Nanobody variants against a Hyphomicrobium cupin protein

Target, a cupin domain-containing protein from Hyphomicrobium sp.: MNIHDVSTLLDAMPVAHVTPDMSEGDAIDCMRVLGTFQGCLMGLVHFHGQTGWERHAGGDEMLFILEGETELTQLTPDGEIQKTARKGDVVQIPAGVWHSQRTLSPVKLMFLTVSEGSEGRATRPTGP

Starting nanobody (VHH): EVQLVESGGGLVQAGGSLRLSCVASGIDVDLLIPAWYRQPPGNERDWVATIIGDAERYADSVKGRFTVSRDNAKNTLYLQMNSLEPEDTATYYCWDQYRRIWGQGTLVTVSS

Predicted structure:
Amino acid sequence: MNIHDVSTLLDAMPVAHVTPDMSEGDAIDCMRVLGTFQGCLMGLVHFHGQTGWERHAGGDEMLFILEGETELTQLTPDGEIQKTARKGDVVQIPAGVWHSQRTLSPVKLMFLTVSEGSEGRATRPTGP
Amino acid sequence: EVQLVESGGGLVQAGGSLRLSCVASGIDVDLLIPAWYRQPPGNERDWVATIIGDAERYADSVKGRFTVSRDNAKNTLYLQMNSLEPEDTATYYCWDQYRRIWGQGTLVTVSS
């Protein structure tokens, strides 16, 4: 049995300033992984900035916002959906959907993400 | 106590191969977010490869030549290095991202 003091772990993580074109190594260094849960990677991030675009074909992604405020953009066949999430919100992102974040303040969040079939791009995807 | 111990470094001729091992103790290896880093002489540590779940990620300089893998039965992470070049000469480190723990490193020297 593992107990993770998420508040203490996040408070010890310096804010990572993220950009859409940051390297994979820098992106991996920004997270704190707690383990796996039902085949998902379970982890923490503390960041500020604009992410690149991601999608996870292997399953839905969950984000739990523990501090701060972030604007989420999700691409749809008809355009895009843009919504703001803040402390206390749980975000569920459907499998295979392109999404990105722009933080309005530094964000601490916990994520559950399926790594299988995941893709990232620095620029807005224009096709399938 | 979680510890990471690298081994398998040594001297190899250009074009050769080596397999590095990172033995984990105090935790099951499948609960890590492991990465391989390397520090060339007189330079900073550079990210080489990671395995997240079953997804493998590689630095551009090693793609197609290096393979990261995990053996849960031996509680060990591997870095298979093929087609080695003198520029691959470095001390190679295993890293547990969750605990921010480095192994001691293993020296790889690639002779021309």

The site on the target comprised helix residues Glu24, Gly25, Ile28 and Asp29, strand residues Arg32 to Thr36, Leu41 and Ser118, and loop residues Ser115 and Glu116. Numbering is sequential along each chain and follows no antibody scheme.

All structures and outcomes were computed, and none was checked by experiment. Every replacement was made in the nanobody, and each variant was compared with the template, meaning the best design so far. The starting design could not be placed reliably on the target, so its contacts were unknown.

1. Isoleucine 52 in CDR2 was changed to threonine. Predicted binding was weaker, and Ile52 stayed. The variant had no dependable pose either. Threonine keeps the branched shape but is smaller and more polar, so the loss of hydrophobic surface may have mattered.

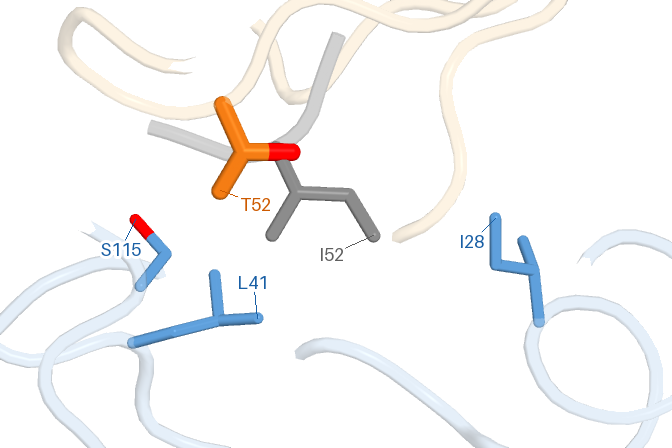
Isoleucine 52 (gray) to threonine (orange), with target residues Ile28, Leu41 and Ser115 in blue. These views use one predicted model apiece and draw its polar contacts as dashes; some don't hold up in repeat predictions, and the text doesn't count them.

2. Arginine 57 in CDR2 was changed to tyrosine. Predicted binding was essentially unchanged, and the template kept Arg57. With the placement still uncertain, no contacts could explain why an aromatic ring did about as well as a positive charge.

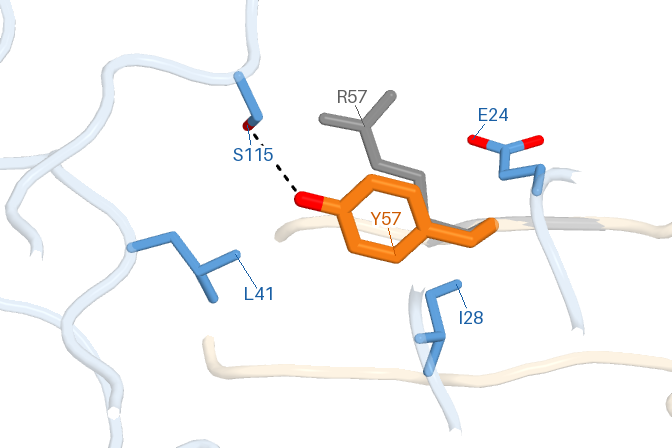
Arginine 57 to tyrosine, with the old binder overlaid on the new pose beside target Glu24, Ile28, Leu41 and Ser115.

3. Arginine 57 was changed to threonine. This variant underperformed in silico and was dropped. Its pose was unresolved, but the contrast with tyrosine suggested that side-chain size might count here.

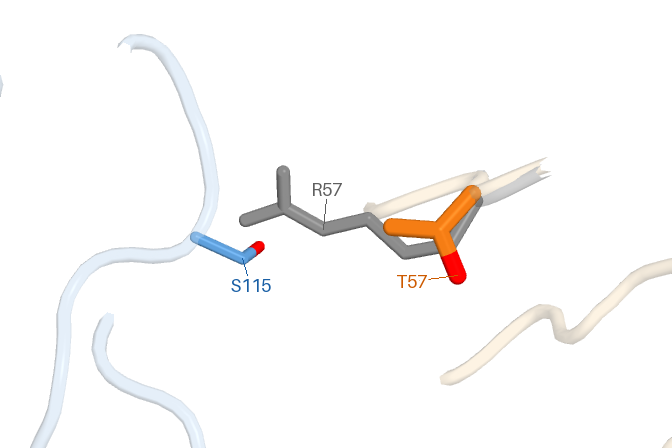
Arginine 57 to threonine, with the old binder overlaid on the new pose beside target Ser115.

4. Arginine 100 in CDR3 was changed to methionine. The replacement was predicted to impair binding and was not kept. No contacts could be trusted, though methionine is also long and flexible, which hinted that arginine's charged tip contributed something.

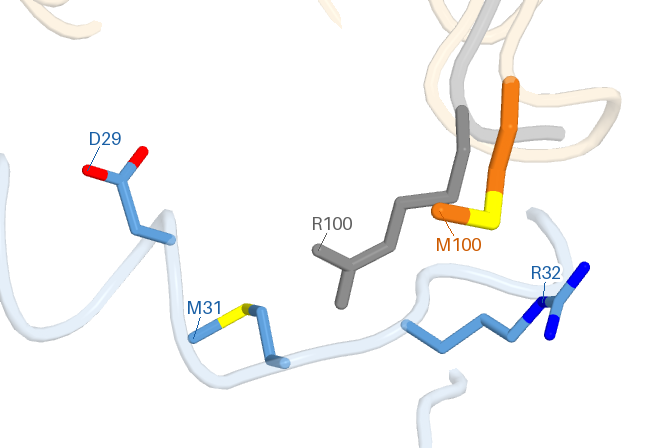
Arginine 100 to methionine, shown with target Asp29, Met31 and Arg32.

5. Arginine 100 was changed to histidine. Predicted binding was weaker, leaving the template as it was. Histidine is polar but shorter and mostly neutral; without a reliable pose, the effects of reach and charge could not be separated.

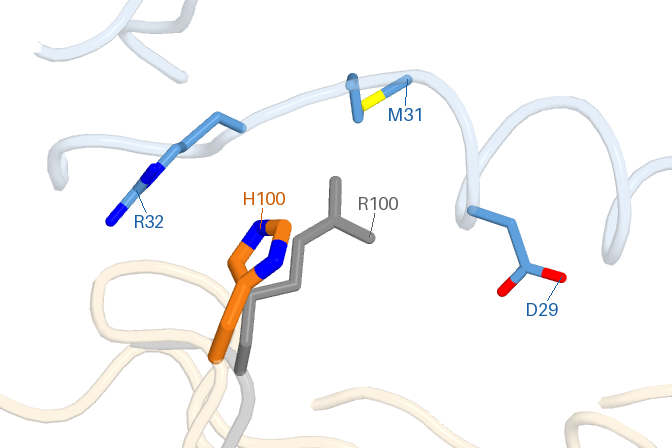
Arginine 100 to histidine, shown with target Asp29, Met31 and Arg32.

6. Tyrosine 58 in CDR2 was changed to phenylalanine. The variant performed about like the template in silico and was not adopted. Its placement remained doubtful, and the hydroxyl group seemed to matter little in this background.

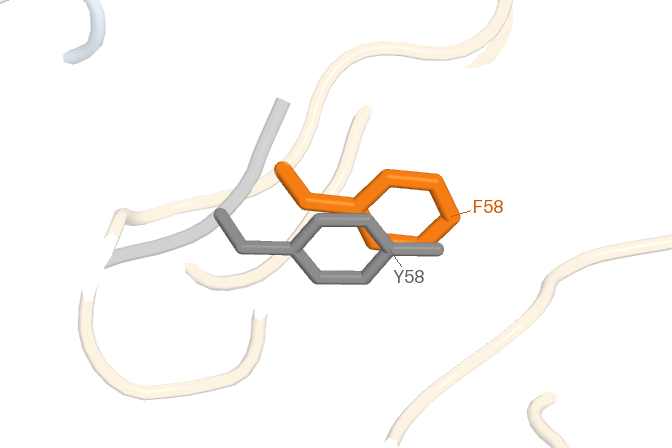
Tyrosine 58 to phenylalanine, with no target residue near enough to draw.

7. Isoleucine 33 in CDR1 was changed to leucine, and arginine 100 to valine. Together they were predicted to impair binding, and both were discarded. No clear pose emerged. Losing Arg100 had already been unfavorable on its own, so the result said little about Leu33.

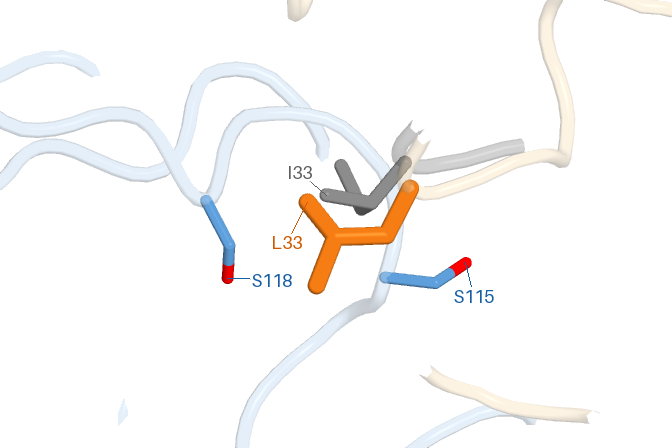
Isoleucine 33 to leucine, with the old binder overlaid on the new pose beside target Ser115 and Ser118.

8. Leucine 31 in CDR1 was changed to serine, and arginine 57 to alanine. The pair underperformed the template in silico and was set aside. Both replacements shortened a side chain, but the complex was too uncertain to interpret, and neither was tested alone.

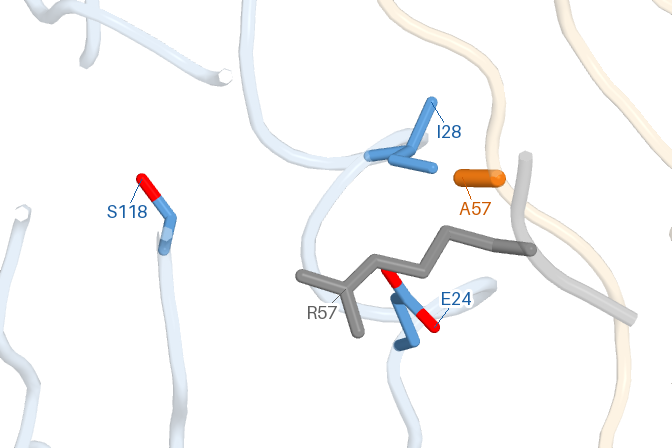
Arginine 57 to alanine, shown with target Glu24, Ile28 and Ser118.

9. Glutamine 97 in CDR3 was changed to glycine. Predicted binding was weaker, so the template was retained. The variant gave no trustworthy contacts. Removing the side chain may have taken away useful surface or made the loop too flexible.

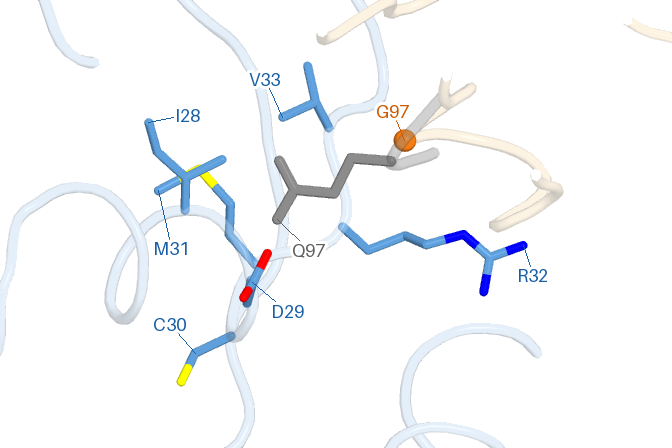
Glutamine 97 to glycine, shown with the target stretch from Ile28 to Val33.

10. Arginine 57 was changed to aspartate, and tyrosine 98 in CDR3 to valine. This combination was predicted to impair binding and was not carried forward. The pose was again unsettled, and the charge reversal, the smaller residue at 98 or both could have been responsible.

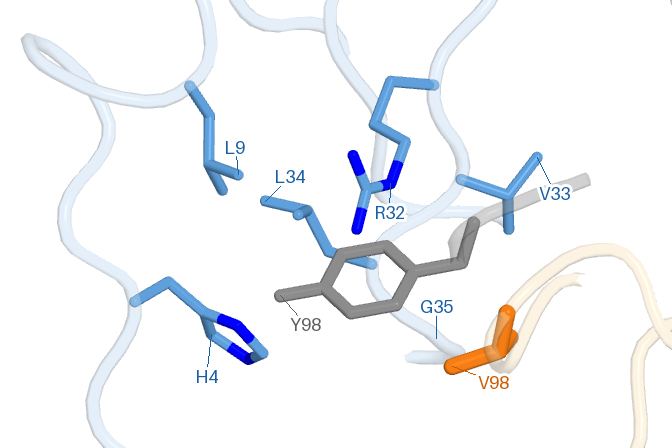
Tyrosine 98 to valine, shown with target His4, Leu9 and Arg32 to Gly35.

11. Arginine 100 was changed to leucine. The variant underperformed in silico, and Arg100 remained. There was no reliable structure to explain this, but leucine, methionine and histidine all fell short, suggesting a preference for arginine's charge or length.

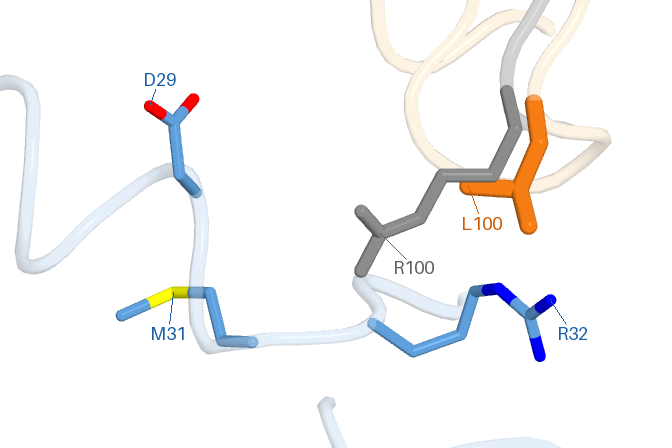
Arginine 100 to leucine, shown with target Asp29, Met31 and Arg32.

12. Glutamine 97 was changed to isoleucine. Predicted binding was stronger, and this variant became the template. The nanobody now took a defined position, with Ile97 resting against target Val33. A branched hydrocarbon probably suited that nonpolar strand residue better than glutamine's amide did, while glycine had offered no side chain to cover it.

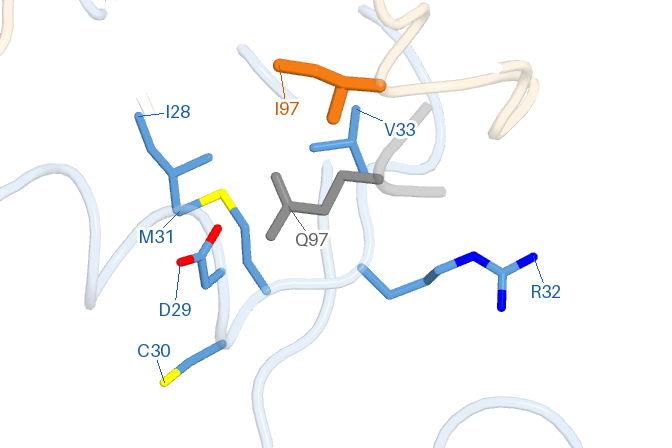
Glutamine 97 to isoleucine, shown with the target stretch from Ile28 to Val33.

13. Tyrosine 98 was changed to leucine. In the template, Tyr98 hydrogen-bonded to target Asn2 and lay against His4, Val33 and Leu34. The variant outperformed the template in silico and took its place. Leu98 gave up target Asn2 and His4, kept Val33 and Leu34, and added Gly35. A compact aliphatic side chain may have fitted this nonpolar stretch well enough to outweigh the lost hydrogen bond.

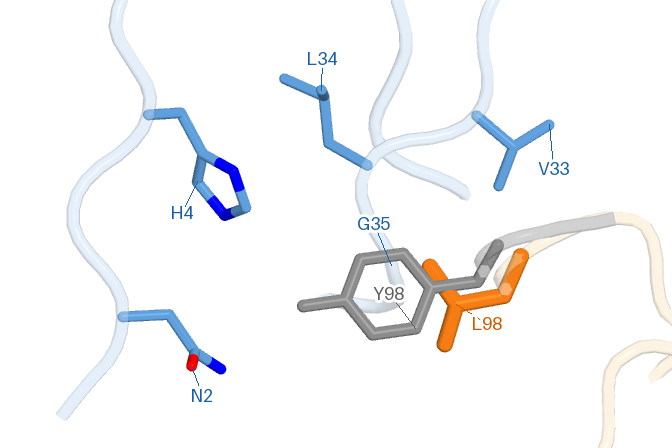
Tyrosine 98 to leucine, shown with target Asn2, His4, Val33, Leu34 and Gly35.

14. Arginine 57 was changed to tyrosine, now alongside Ile97 and Leu98. Arg57 lay against target Glu24, formed a salt bridge with it and hydrogen-bonded to the backbone of Ser118. Predicted binding was far weaker, and the replacement was rejected. The nanobody could no longer be placed with confidence, plausibly because neutral tyrosine could not supply the charge pairing. The same replacement may have made little difference in variant 2 because there was no settled interface to disrupt.

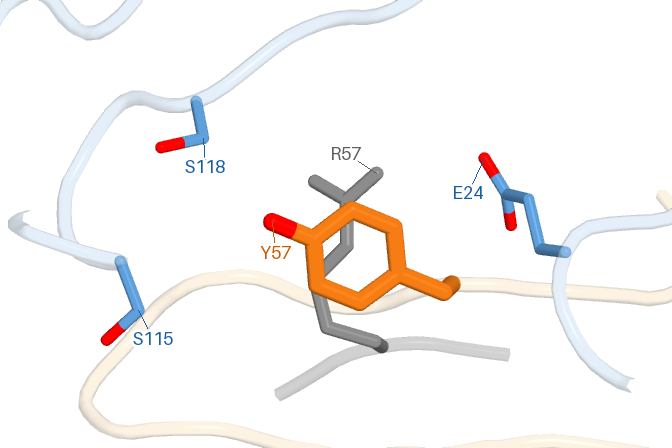
Arginine 57 to tyrosine, shown with target Glu24, Ser115 and Ser118.

15. Aspartate 54 in CDR2, which had no consistent partner on the target, was changed to serine. Predicted binding stayed about level, and Asp54 was kept. Ser54 formed a hydrogen bond to target Glu116, but such a bond may gain little when both groups can bond to water instead.

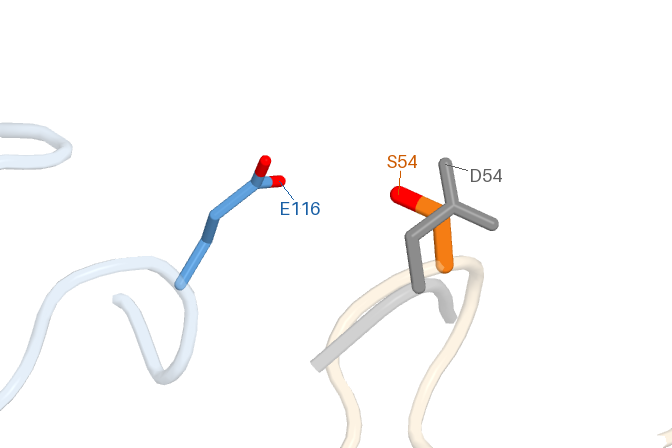
Aspartate 54 to serine, shown with target Glu116.

16. Alanine 55 in CDR2, which sat against target Ser115 and Glu116, was changed to leucine. The replacement was predicted to impair binding, so Ala55 stayed. Leu55 touched the same residues, and the contacts alone did not explain the loss. A bulky hydrophobic group may have been harder to accommodate beside this polar loop.

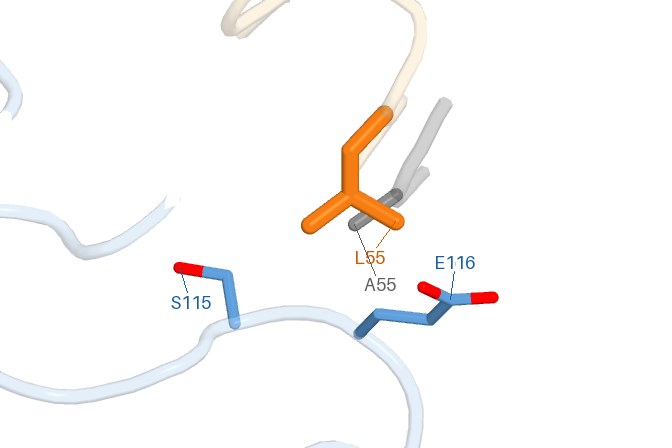
Alanine 55 to leucine, shown with target Ser115 and Glu116.

17. Tyrosine 58 was changed to arginine, and isoleucine 97 to leucine. Tyr58 only grazed target Glu24, while Ile97 rested on Val33. The pair was predicted to improve binding and entered the template. Arg58 likewise just brushed Glu24, Leu97 still met Val33, and neighboring Leu98 lost contact with target Gly35. These contacts offered no clear explanation. Positive charge near Glu24 or a better fit of leucine could have helped, but neither replacement was isolated.

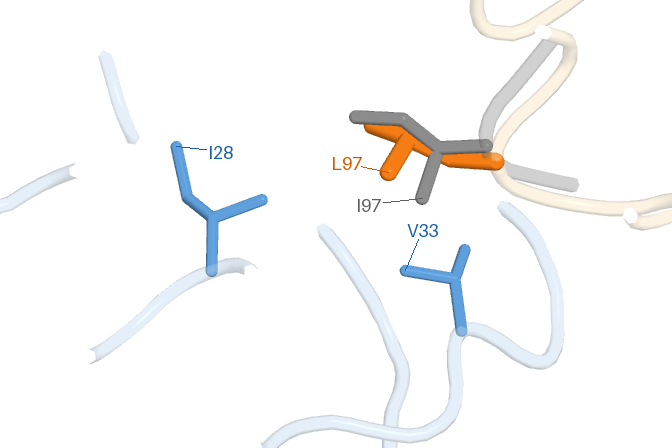
Isoleucine 97 to leucine, shown with target Ile28 and Val33.

The best design overall was variant 17: EVQLVESGGGLVQAGGSLRLSCVASGIDVDLLIPAWYRQPPGNERDWVATIIGDAERRADSVKGRFTVSRDNAKNTLYLQMNSLEPEDTATYYCWDLLRRIWGQGTLVTVSS

It differed from the start by Arg58, Leu97 and Leu98. Its predicted binding was far stronger than that of the starting design, although the interface was modelled with only moderate confidence.

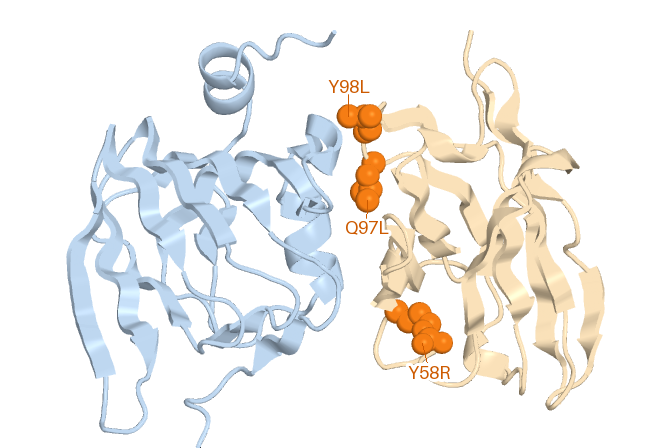
The whole final complex, with the target in pale blue, the nanobody in pale orange and the side chains that differ from the start as orange spheres.

Against this target, the predictions favored aliphatic side chains at nanobody positions 97 and 98, covering target Val33 and Leu34. They also favored arginine at 57, paired with target Glu24 and reaching the Ser118 backbone. Nearby, small Ala55 was preferred against target Ser115 and Glu116, and hydrophobic Ile52 against Leu41.

Other nanobody residues completed the modelled interface, though none of the following three was varied alone. Ile33 met target Gly35 and Leu41, framework Trp47 lay across target Glu24, Gly25 and Ile28, and framework Tyr37 hydrogen-bonded to target Asp29. Nanobody Arg100 sat against target Arg32 despite their like charges. That contact did not explain the preference for arginine, and the alternatives were tried only in the starting background.

The predictions disfavored giving up Arg57 once its salt bridge was present, as well as threonine at 52, leucine at 55, glycine at 97 and every replacement tried at 100. An extra hydrogen bond from position 54 brought no evident gain. Overall, they favored a binder that combined nonpolar packing on the target strand with a positive anchor at Glu24.